# Designing an antibody against the molybdopterin synthase sulfur carrier subunit

Our target was the bacterial molybdopterin synthase sulfur carrier subunit, a small protein that delivers sulfur during molybdenum cofactor synthesis. The site was a largely hydrophobic surface of strands and loops, with a glutamate on one side and lysines on the other.

Target sequence: MKVNVLYFAHLKTITQKKEEKIDLPNQSTLLELHQELKKKYPHFLDTPYLSAAINEAYTHFNTSLKEGDTVCFIPPVAGG

Starting antibody Fv: VH: EVQLVESGGGLIQPGGSLRLSCAASGLTLENHIMSWVRQAPGKGLEWVSVIDNGGSTNYADSVKGRFTISRDNSKNTLYLQMNSLRAEDTAVYYCARYFFMFSSWGQGTLVTVSS VL: DIQMTQSPSSLSASVGDRVTITCQASQDTGTGANWYQQKPGKAPKLLIYDADDLHTGVPSRFSGSGSGTDFTFTISSLQPEDIATYYCQQDDGGSYTFGQGTRLEIK

Co-folded model of the target and the binder:
């Protein structure tokens, strides 16, 4: 299945892209997507406080992805 | 399609209270960062308040202690309770969704605070 | 809180001109500026987000650039329908700040 990842701020700098299509096995989770991106980009966000959103809705990392989903990773707010 | 519809604006005397509502469709408010942004007549945009997807709130200094943002997830509706209103609170009040940017805006509701 | 300073406050230009508006943040928040267009009596409309990303359906004559504290918004060839007030905006970690706006008029 294919998902579209949007990159904001620091992640846009790390990836040199505003967006990217990623192929994943069917029923892959946000966590598995995050792991694939860490393999592809050595400096990709690796913090226990990272948030994620599917189609602009904040979502848990154990959530399964669907074909055509748009995914964003959001770093935590500083000091929070 | 996301739609945000504000209501509850009107004419109120200084010191009065007013509650604004923002009915949402095409999104579940609970999963989003929601905000109120206001614009005094002939002036620029001013952020007022935000409620995040975890229920944490924040306010501009100009309204802190007087305004309260809240939501009712069962009605999919955002609220702004405005107390101790002042003439400088006169503005069009917009409901907006935030996701790195204010991507969806309502049409606004006018609040006029005048003697 | 951060402050966002837009320049100029108002601008008059001819159709076909290249228009540039700048926005300076008082400190680096790690995010790009967002740019909105507002016509009288209407809600603001998102044009550019995160410094340089064009929102869906926005004409390609609009663009943005910048990083850190200095951001630029450009209309490559001004059109009559571009008469509006333009705002920059940033999130500083739980507060949101708009620039004071730039009123754009056609000569």
């Amino acid at each position: 299945m294919k998902v579209n990842v949007l990159y904001f701020a620091h992640l846009k700098t790390i990836t040199q892209k505003k967006e990217e299509k990623i192929d994943l096995p069917n029923q892959s989770t946000l966590l598995e997507l995050h792991q694939e991106l860490k393999k592809k980009y050595p400096h990709f966000l690796d913090t226990p406080y990272l948030s994620a959103a599917i189609n602009e809705a904040y979502t848990h990392f154990n959530t399964s992805l669907k074909e055509g989903d748009t995914v964003c990773f959001i770093p935590p707010v500083a000091g929070g | 399609e996301v739609q945000l519809v504000e209501s509850g604006g009107g004419l109120i005397q200084p010191g009065g209270s007013l509650r604004l509502s923002c009915a949402a469709s095409g999104l579940t408010l609970e999963n989003h960062i929601m905000s109120w942004v206001r614009q005094a007549p002939g002036k620029g945009l001013e952020w007022v308040s935000v409620i995040d997807n975890g229920g944490s709130t924040n306010y501009a200094d100009s309204v802190k202690g007087r305004f309260t943002i809240s939501r009712d997830n069962s009605k999919n509706t955002l609220y702004l309770q405005m107390n101790s209103l002042r003439a400088e609170d006169t503005a069009v009040y917009y409901c907006a969704r935030y996701f790195f940017m204010f991507s969806s805006w309502g049409q606004g509701t006018l609040v006029t605070v005048s003697s | 809180d951060i402050q966002m300073t837009q320049s100029p406050s108002s601008l008059s230009a001819s159709v076909g001109d290249r228009v540039t508006i700048t926005c300076q943040a008082s400190q680096d928040t790690g995010t790009g500026a967002n740019w909105y267009q507002q016509k009288p009596g209407k809600a603001p409309k998102l044009l550019i987000y995160d410094a340089d990303d064009l929102h869906t359906g926005v004409p390609s004559r609009f663009s943005g650039s910048g990083s850190g504290t200095d951001f630029t918004f450009t209309i490559s060839s001004l059109q009559p329908e571009d008469i509006a007030t333009y705002y920059c905006q940033q999130d500083d970690g739980g507060s949101y700040t708009f620039g004071q706006g730039t009123r754009l008029e056609i000569k």

Every structure and binding effect here, however believable, was computed rather than measured. I'll mark the binder's heavy and light chains H: and L:, leave target residues unprefixed, and number each chain sequentially.

At the start, H:Phe99 and H:Phe100 covered the hydrophobic middle, around Ile74. H:Arg97 paired with Glu56, while the aspartates of CDR-L2 gathered around Lys12.

## The hydrophobic middle and its rim

The first mutant carried H:R97M and H:F100K, and the predicted outcome was a decline in binding. H:Arg97 had formed a salt bridge with Glu56, and H:Phe100 had rested against Phe8 and Ile74. The mutant could not be placed reliably, but methionine cannot keep that bridge, and lysine probably suited the nonpolar patch poorly.

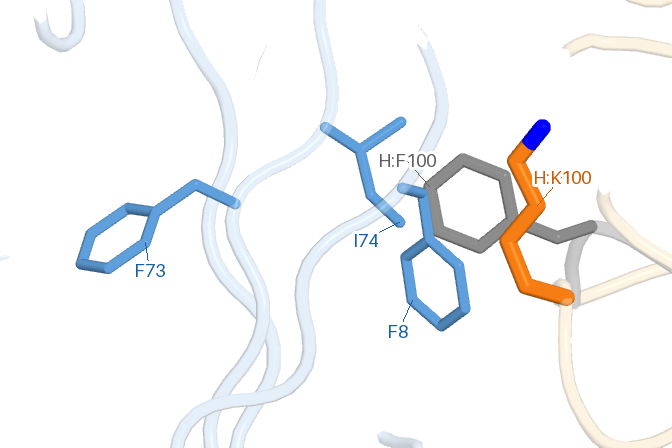
H:F100K beside Phe8, Phe73 and Ile74, with the old side chain gray, the new one orange and target residues blue. These views use one predicted model apiece and draw its polar contacts as dashes; only those that persist from model to model count as bonds in the text.

As for H:N31T with L:D92Y, this mutant was predicted to bind much like the running best, still our starting design. H:Thr31 kept the contact with Ala57 and the hydrogen bond to Tyr58, which ran between backbones and so needed no particular side chain. L:Tyr92 only grazed Ala78, where the aspartate had made no lasting contact.

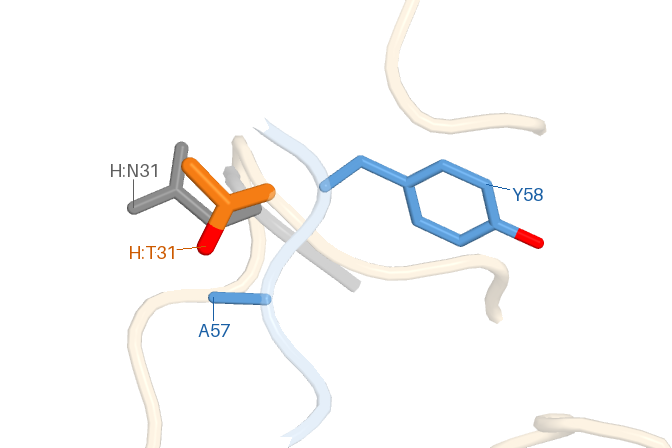
H:N31T beside Ala57 and Tyr58.

H:N53L with L:G30F gave a worse predicted binder. H:Asn53 had leaned on Tyr58, and L:Gly30 had just brushed Ala9. No dependable pose emerged, so the contacts cannot tell us which mutation was responsible.

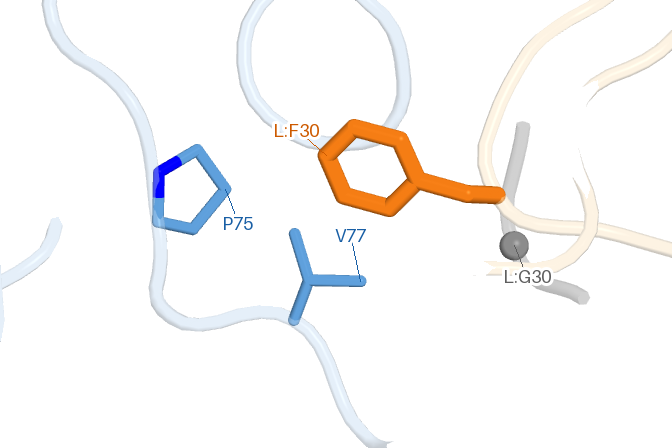
L:G30F near Pro75 and Val77.

Now, when it came to H:R97F and H:F100Y, modelled binding got far worse, and the binding geometry was uncertain. The charge that paired with Glu56 was gone again. Tyrosine also added a hydroxyl to the ring that had covered Phe8 and Ile74, and burying it may have been costly.

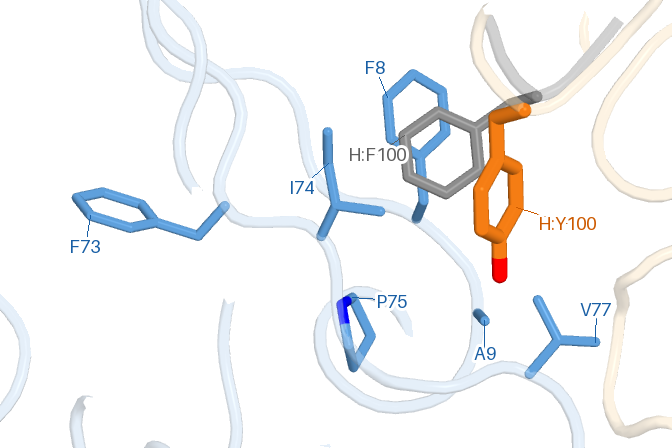
H:F100Y among target residues including Phe8, Ile74 and Pro75.

The computed affinity for H:F100P with L:G30I showed no real departure from the running best. Proline kept Ile74 but let go of Phe8, which H:Phe99 and H:Met101 picked up. L:Ile30 settled against Ala78, replacing the glycine's faint touch on Ala9. Gains may have offset the loss, and neither mutation was kept.

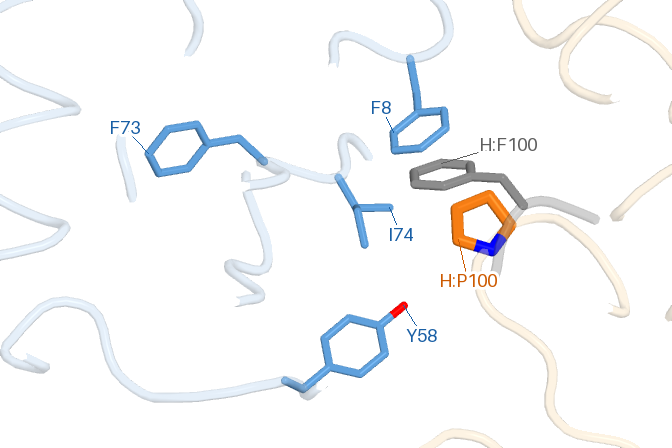
H:F100P with Phe8, Tyr58, Phe73 and Ile74.

The next mutant carried H:F100E and L:Y49W, and the predicted result was a decline. Both original rings had touched Phe8, with H:Phe100 also reaching Ile74. Without a trustworthy pose, I can only suggest that a carboxylate was unwelcome on that oily surface, or that tryptophan crowded it.

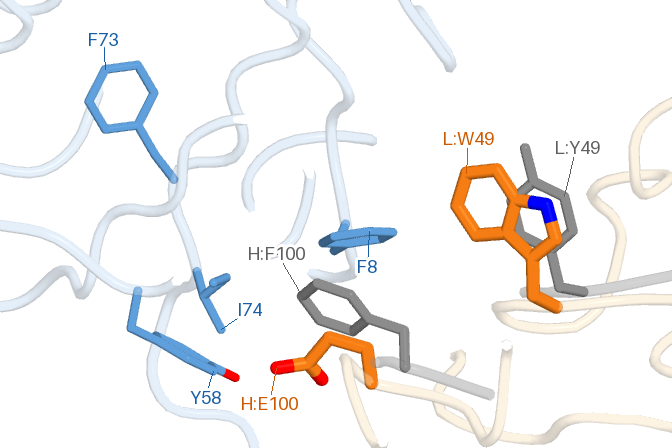
H:F100E and L:Y49W with Phe8, Tyr58, Phe73 and Ile74.

## The light-chain loops and neighbouring CDR-H3

As for L:G30M with L:G93K, the mutant was expected to bind about as well as the running best. L:Met30 skimmed Ala9 and His10, much as glycine had skimmed Ala9, and neither L:Gly93 nor its replacement engaged the target steadily. The longer side chains apparently found little to hold.

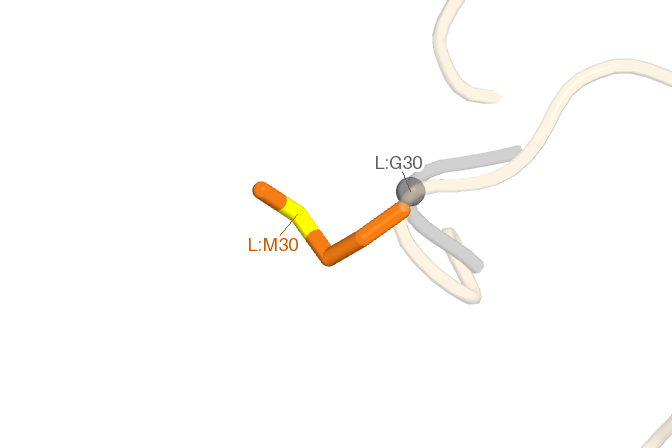
L:G30M, with no target residue near enough to draw.

H:F100W with L:D50W made a far worse binder in the prediction. Consider what L:Asp50 had been doing: it touched Phe8, hydrogen-bonded to the Ala9 backbone, and held Lys12 through a backbone hydrogen bond and a salt bridge. The mutant had no reliable pose. Plausibly, it suffered from losing that charge and from forcing bulky indoles in around Phe8.

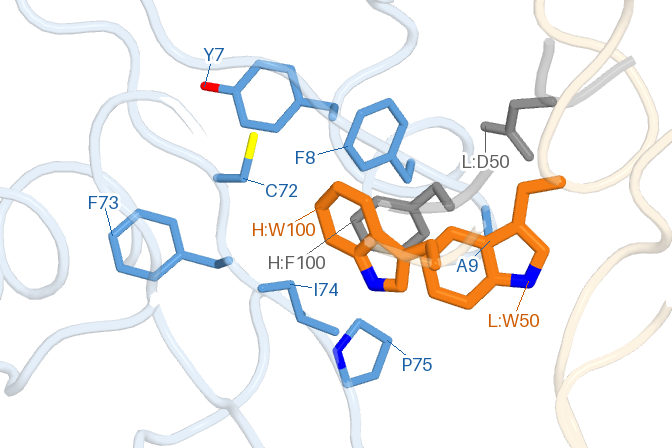
L:D50W and H:F100W among target residues including Phe8, Ala9 and Ile74.

When it came to L:D52P and L:D53K, predicted binding got worse. Both aspartates had formed salt bridges with Lys12, and L:Asp53 had also lain against Lys18. The new arrangement was unclear, but removing negative charges and adding a positive one beside those lysines was probably unfavourable. Proline may also have strained the loop.

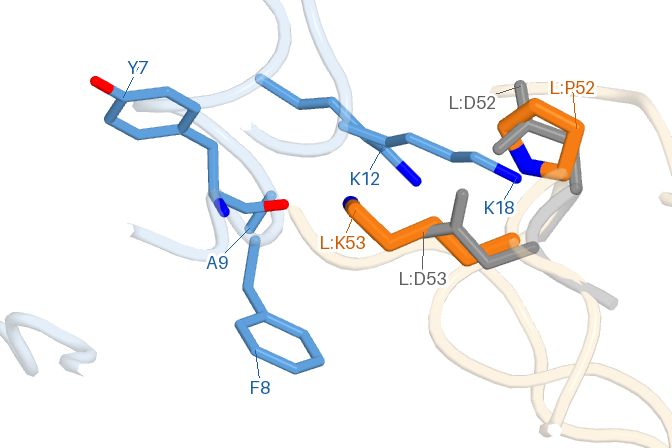
L:D53K and L:D52P laid onto the earlier design's pose, near Phe8, Lys12 and Lys18.

The modelled affinity for H:F99W with L:T31S marked a decline from the running best. H:Phe99 had nestled among Ala53, Glu56, Tyr58, Cys72 and Ile74, whereas L:Thr31 had no stable contact. I suspect tryptophan was too large for that niche, although a double mutant without a credible pose cannot settle it.

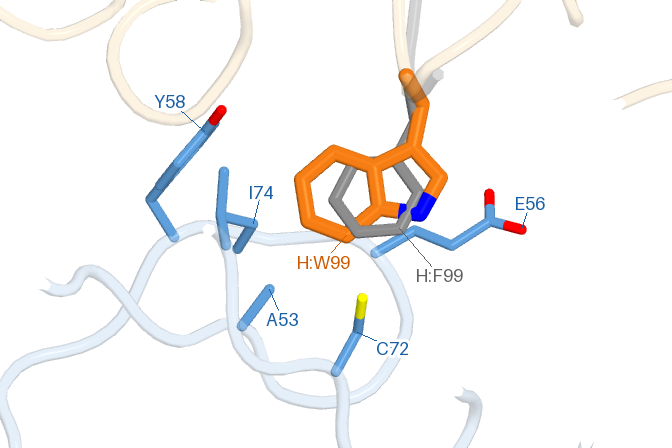
H:F99W among Ala53, Glu56, Tyr58, Cys72 and Ile74.

## The Tyr58 edge and the target's tail

Then came H:N53H with L:T31Y, and the predicted outcome was an improvement. Histidine lay against Tyr58, as asparagine had. L:Tyr31, unlike the threonine, reached Ala9 and Val77 and hydrogen-bonded to the backbone of Pro75. Tyrosine offers both a broad ring and a polar tip, so this new hold on the tail seems the likelier cause, though neither mutation was tested alone. Both were carried forward in the new running best.

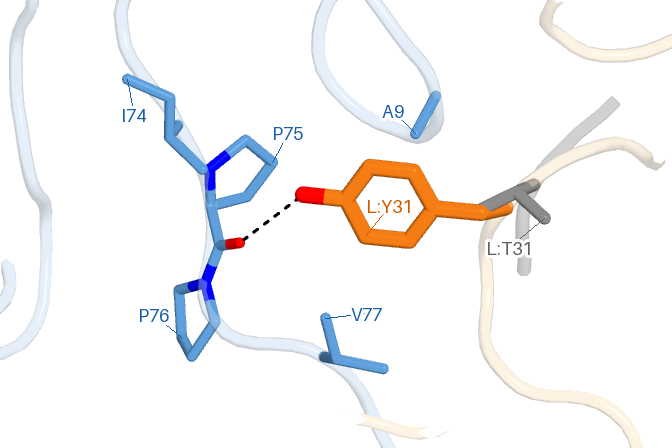
L:T31Y with Ala9, Ile74, Pro75, Pro76 and Val77.

As for H:N31M with L:T29V, this mutant was predicted to bind far more loosely. H:Met31 preserved the contacts with Ala57 and Tyr58. But L:Val29 lost the threonine's light touch on Val77 and Ala78, and nearby L:Tyr31 lost both Val77 and its bond to Pro75. Exchanging a hydroxyl for a methyl may have shifted how CDR-L1 met the tail.

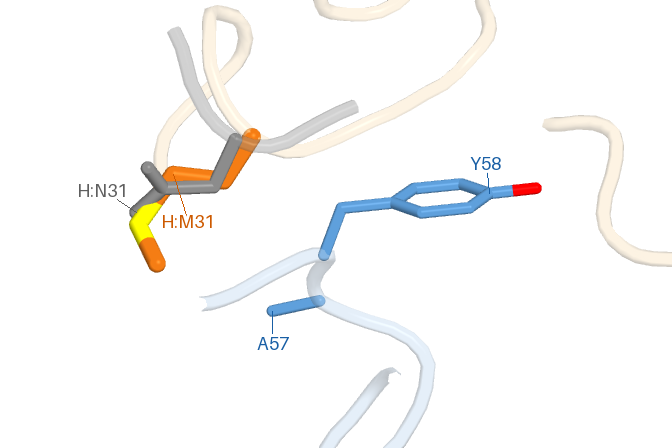
H:N31M beside Ala57 and Tyr58.

## Across the interface, from Ala57 to Lys18

H:N31T with H:F100I gave a far better predicted binder, and both mutations joined the running best. Their partners did not change: H:Thr31 still met Ala57 and Tyr58, and H:Ile100 still met Phe8 and Ile74. Elsewhere, L:Thr29 closed onto Val77, and L:Asp52 gained a backbone hydrogen bond to Lys18. Perhaps the compact, branched isoleucine let the light chain sit closer. H:N31T had earlier appeared in a neutral mutant, which points toward isoleucine without isolating it.

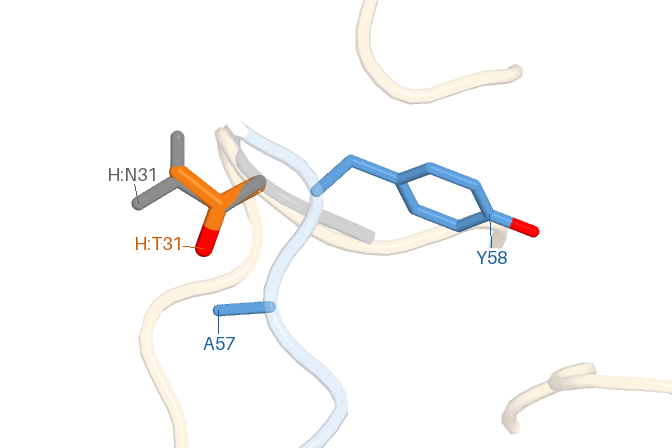
H:N31T next to Ala57 and Tyr58.

Now, with H:H32N and L:T29S, computed binding stayed about where it was. H:His32 had touched Ala57 and hydrogen-bonded to the Glu56 backbone, while asparagine merely brushed Glu56. L:Ser29 kept the threonine's backbone bond with Ala78 but gave up Val77, which L:Asp91 took over, possibly in compensation. Neither mutation was retained.

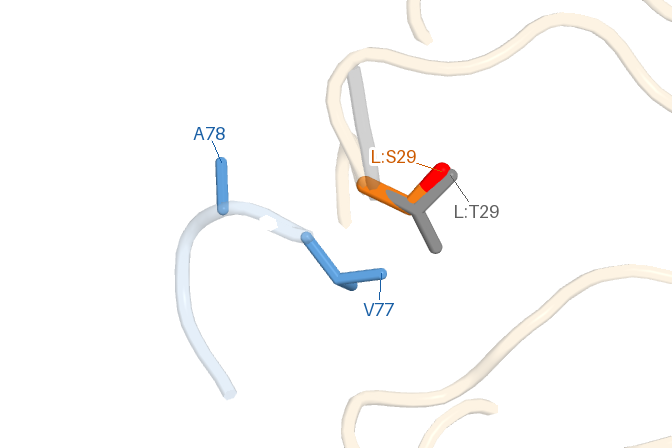
L:T29S beside Val77 and Ala78.

The predicted affinity for H:I100F with L:D91N fell below the running best. The restored phenylalanine touched Cys72 as well as Phe8 and Ile74, but H:Phe99 lost Ile74 and L:Asp52 lost its bond to Lys18. L:Asn91 grazed Val77 just as aspartate had. This fits the idea that the larger ring displaced its neighbours, although the lost charge could also have mattered.

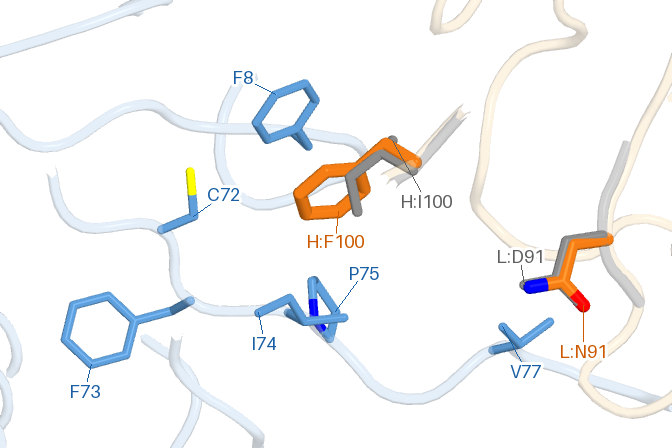
H:I100F and L:D91N among target residues including Phe8, Cys72, Ile74 and Val77.

Another mutant combined H:H32N with L:H55A, and the expected outcome was essentially no change. Asparagine again traded the histidine's Glu56 and Ala57 contacts for a faint touch on Glu56, and L:Asp91 again moved against Val77. Neither L:His55 nor alanine held the target. The contacts of H:His32 therefore looked dispensable, and the running best stood.

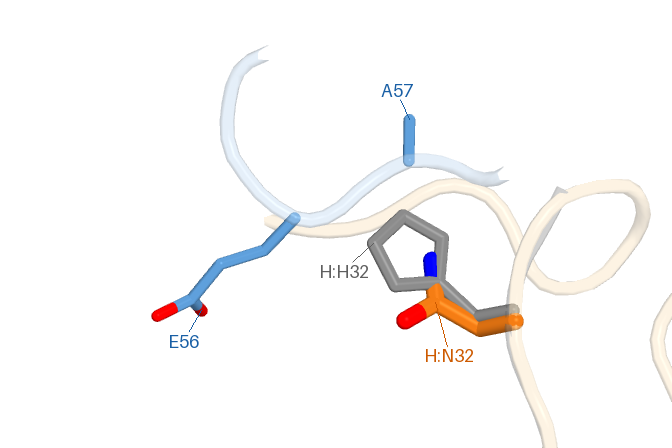
H:H32N beside Glu56 and Ala57.

As for H:I100M with L:D52S, the mutant was modelled as binding more loosely. Methionine kept the isoleucine's partners, Phe8 and Ile74. Serine, however, barely reached Lys12, losing the salt bridge there and the backbone bond to Lys18, and L:Asp53 lost its own bridge to Lys18. Weaker charge pairing is a reasonable explanation, though methionine's flexibility may have contributed.

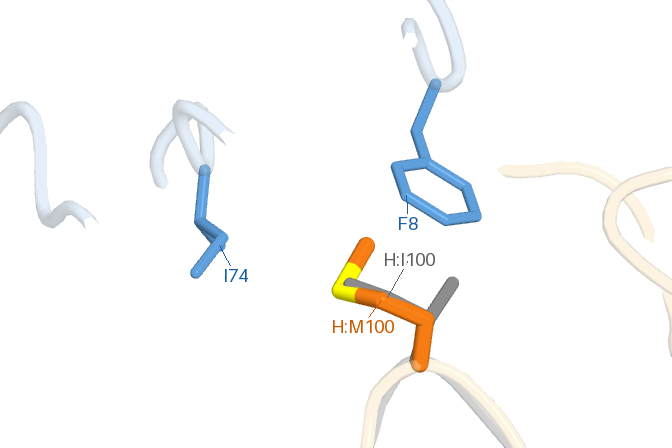
H:I100M beside Phe8 and Ile74.

## The whole interface

The best design overall carried H:N31T, H:N53H, H:F100I and L:T31Y. It had a confidently modelled interface and was predicted to bind far better than the start.

Final sequence: VH: EVQLVESGGGLIQPGGSLRLSCAASGLTLETHIMSWVRQAPGKGLEWVSVIDHGGSTNYADSVKGRFTISRDNSKNTLYLQMNSLRAEDTAVYYCARYFIMFSSWGQGTLVTVSS VL: DIQMTQSPSSLSASVGDRVTITCQASQDTGYGANWYQQKPGKAPKLLIYDADDLHTGVPSRFSGSGSGTDFTFTISSLQPEDIATYYCQQDDGGSYTFGQGTRLEIK

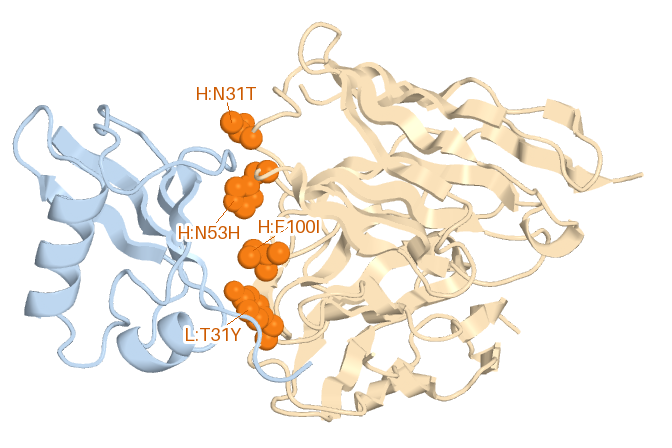
The final complex, with the target pale blue, the binder pale orange and side chains that differ from the start as orange spheres.

So what did this target want? Mutations always came in pairs, so preferences at single positions remain inferences. In the middle, the predictions favoured hydrophobic side chains of measured size: H:Phe99 between Tyr58 and Ile74, and H:Ile100 against Phe8 and Ile74, with L:Tyr49 alongside. On the flanks they favoured complementary charges, with H:Arg97 facing Glu56 and L:Asp50, L:Asp52 and L:Asp53 facing the Lys12 and Lys18 patch.

At the tail, they favoured L:Tyr31 reaching Pro75 and Val77, supported by a small hydroxyl-bearing residue such as L:Thr29. Along the Tyr58 edge, H:Ile33 and H:His53 supplied packing, while H:Thr31 made a backbone bond that other side chains also allowed.

The predictions argued against charges or tryptophans in the hydrophobic middle, against removing the flanking salt bridges, and against disturbing CDR-L1 where it held the tail.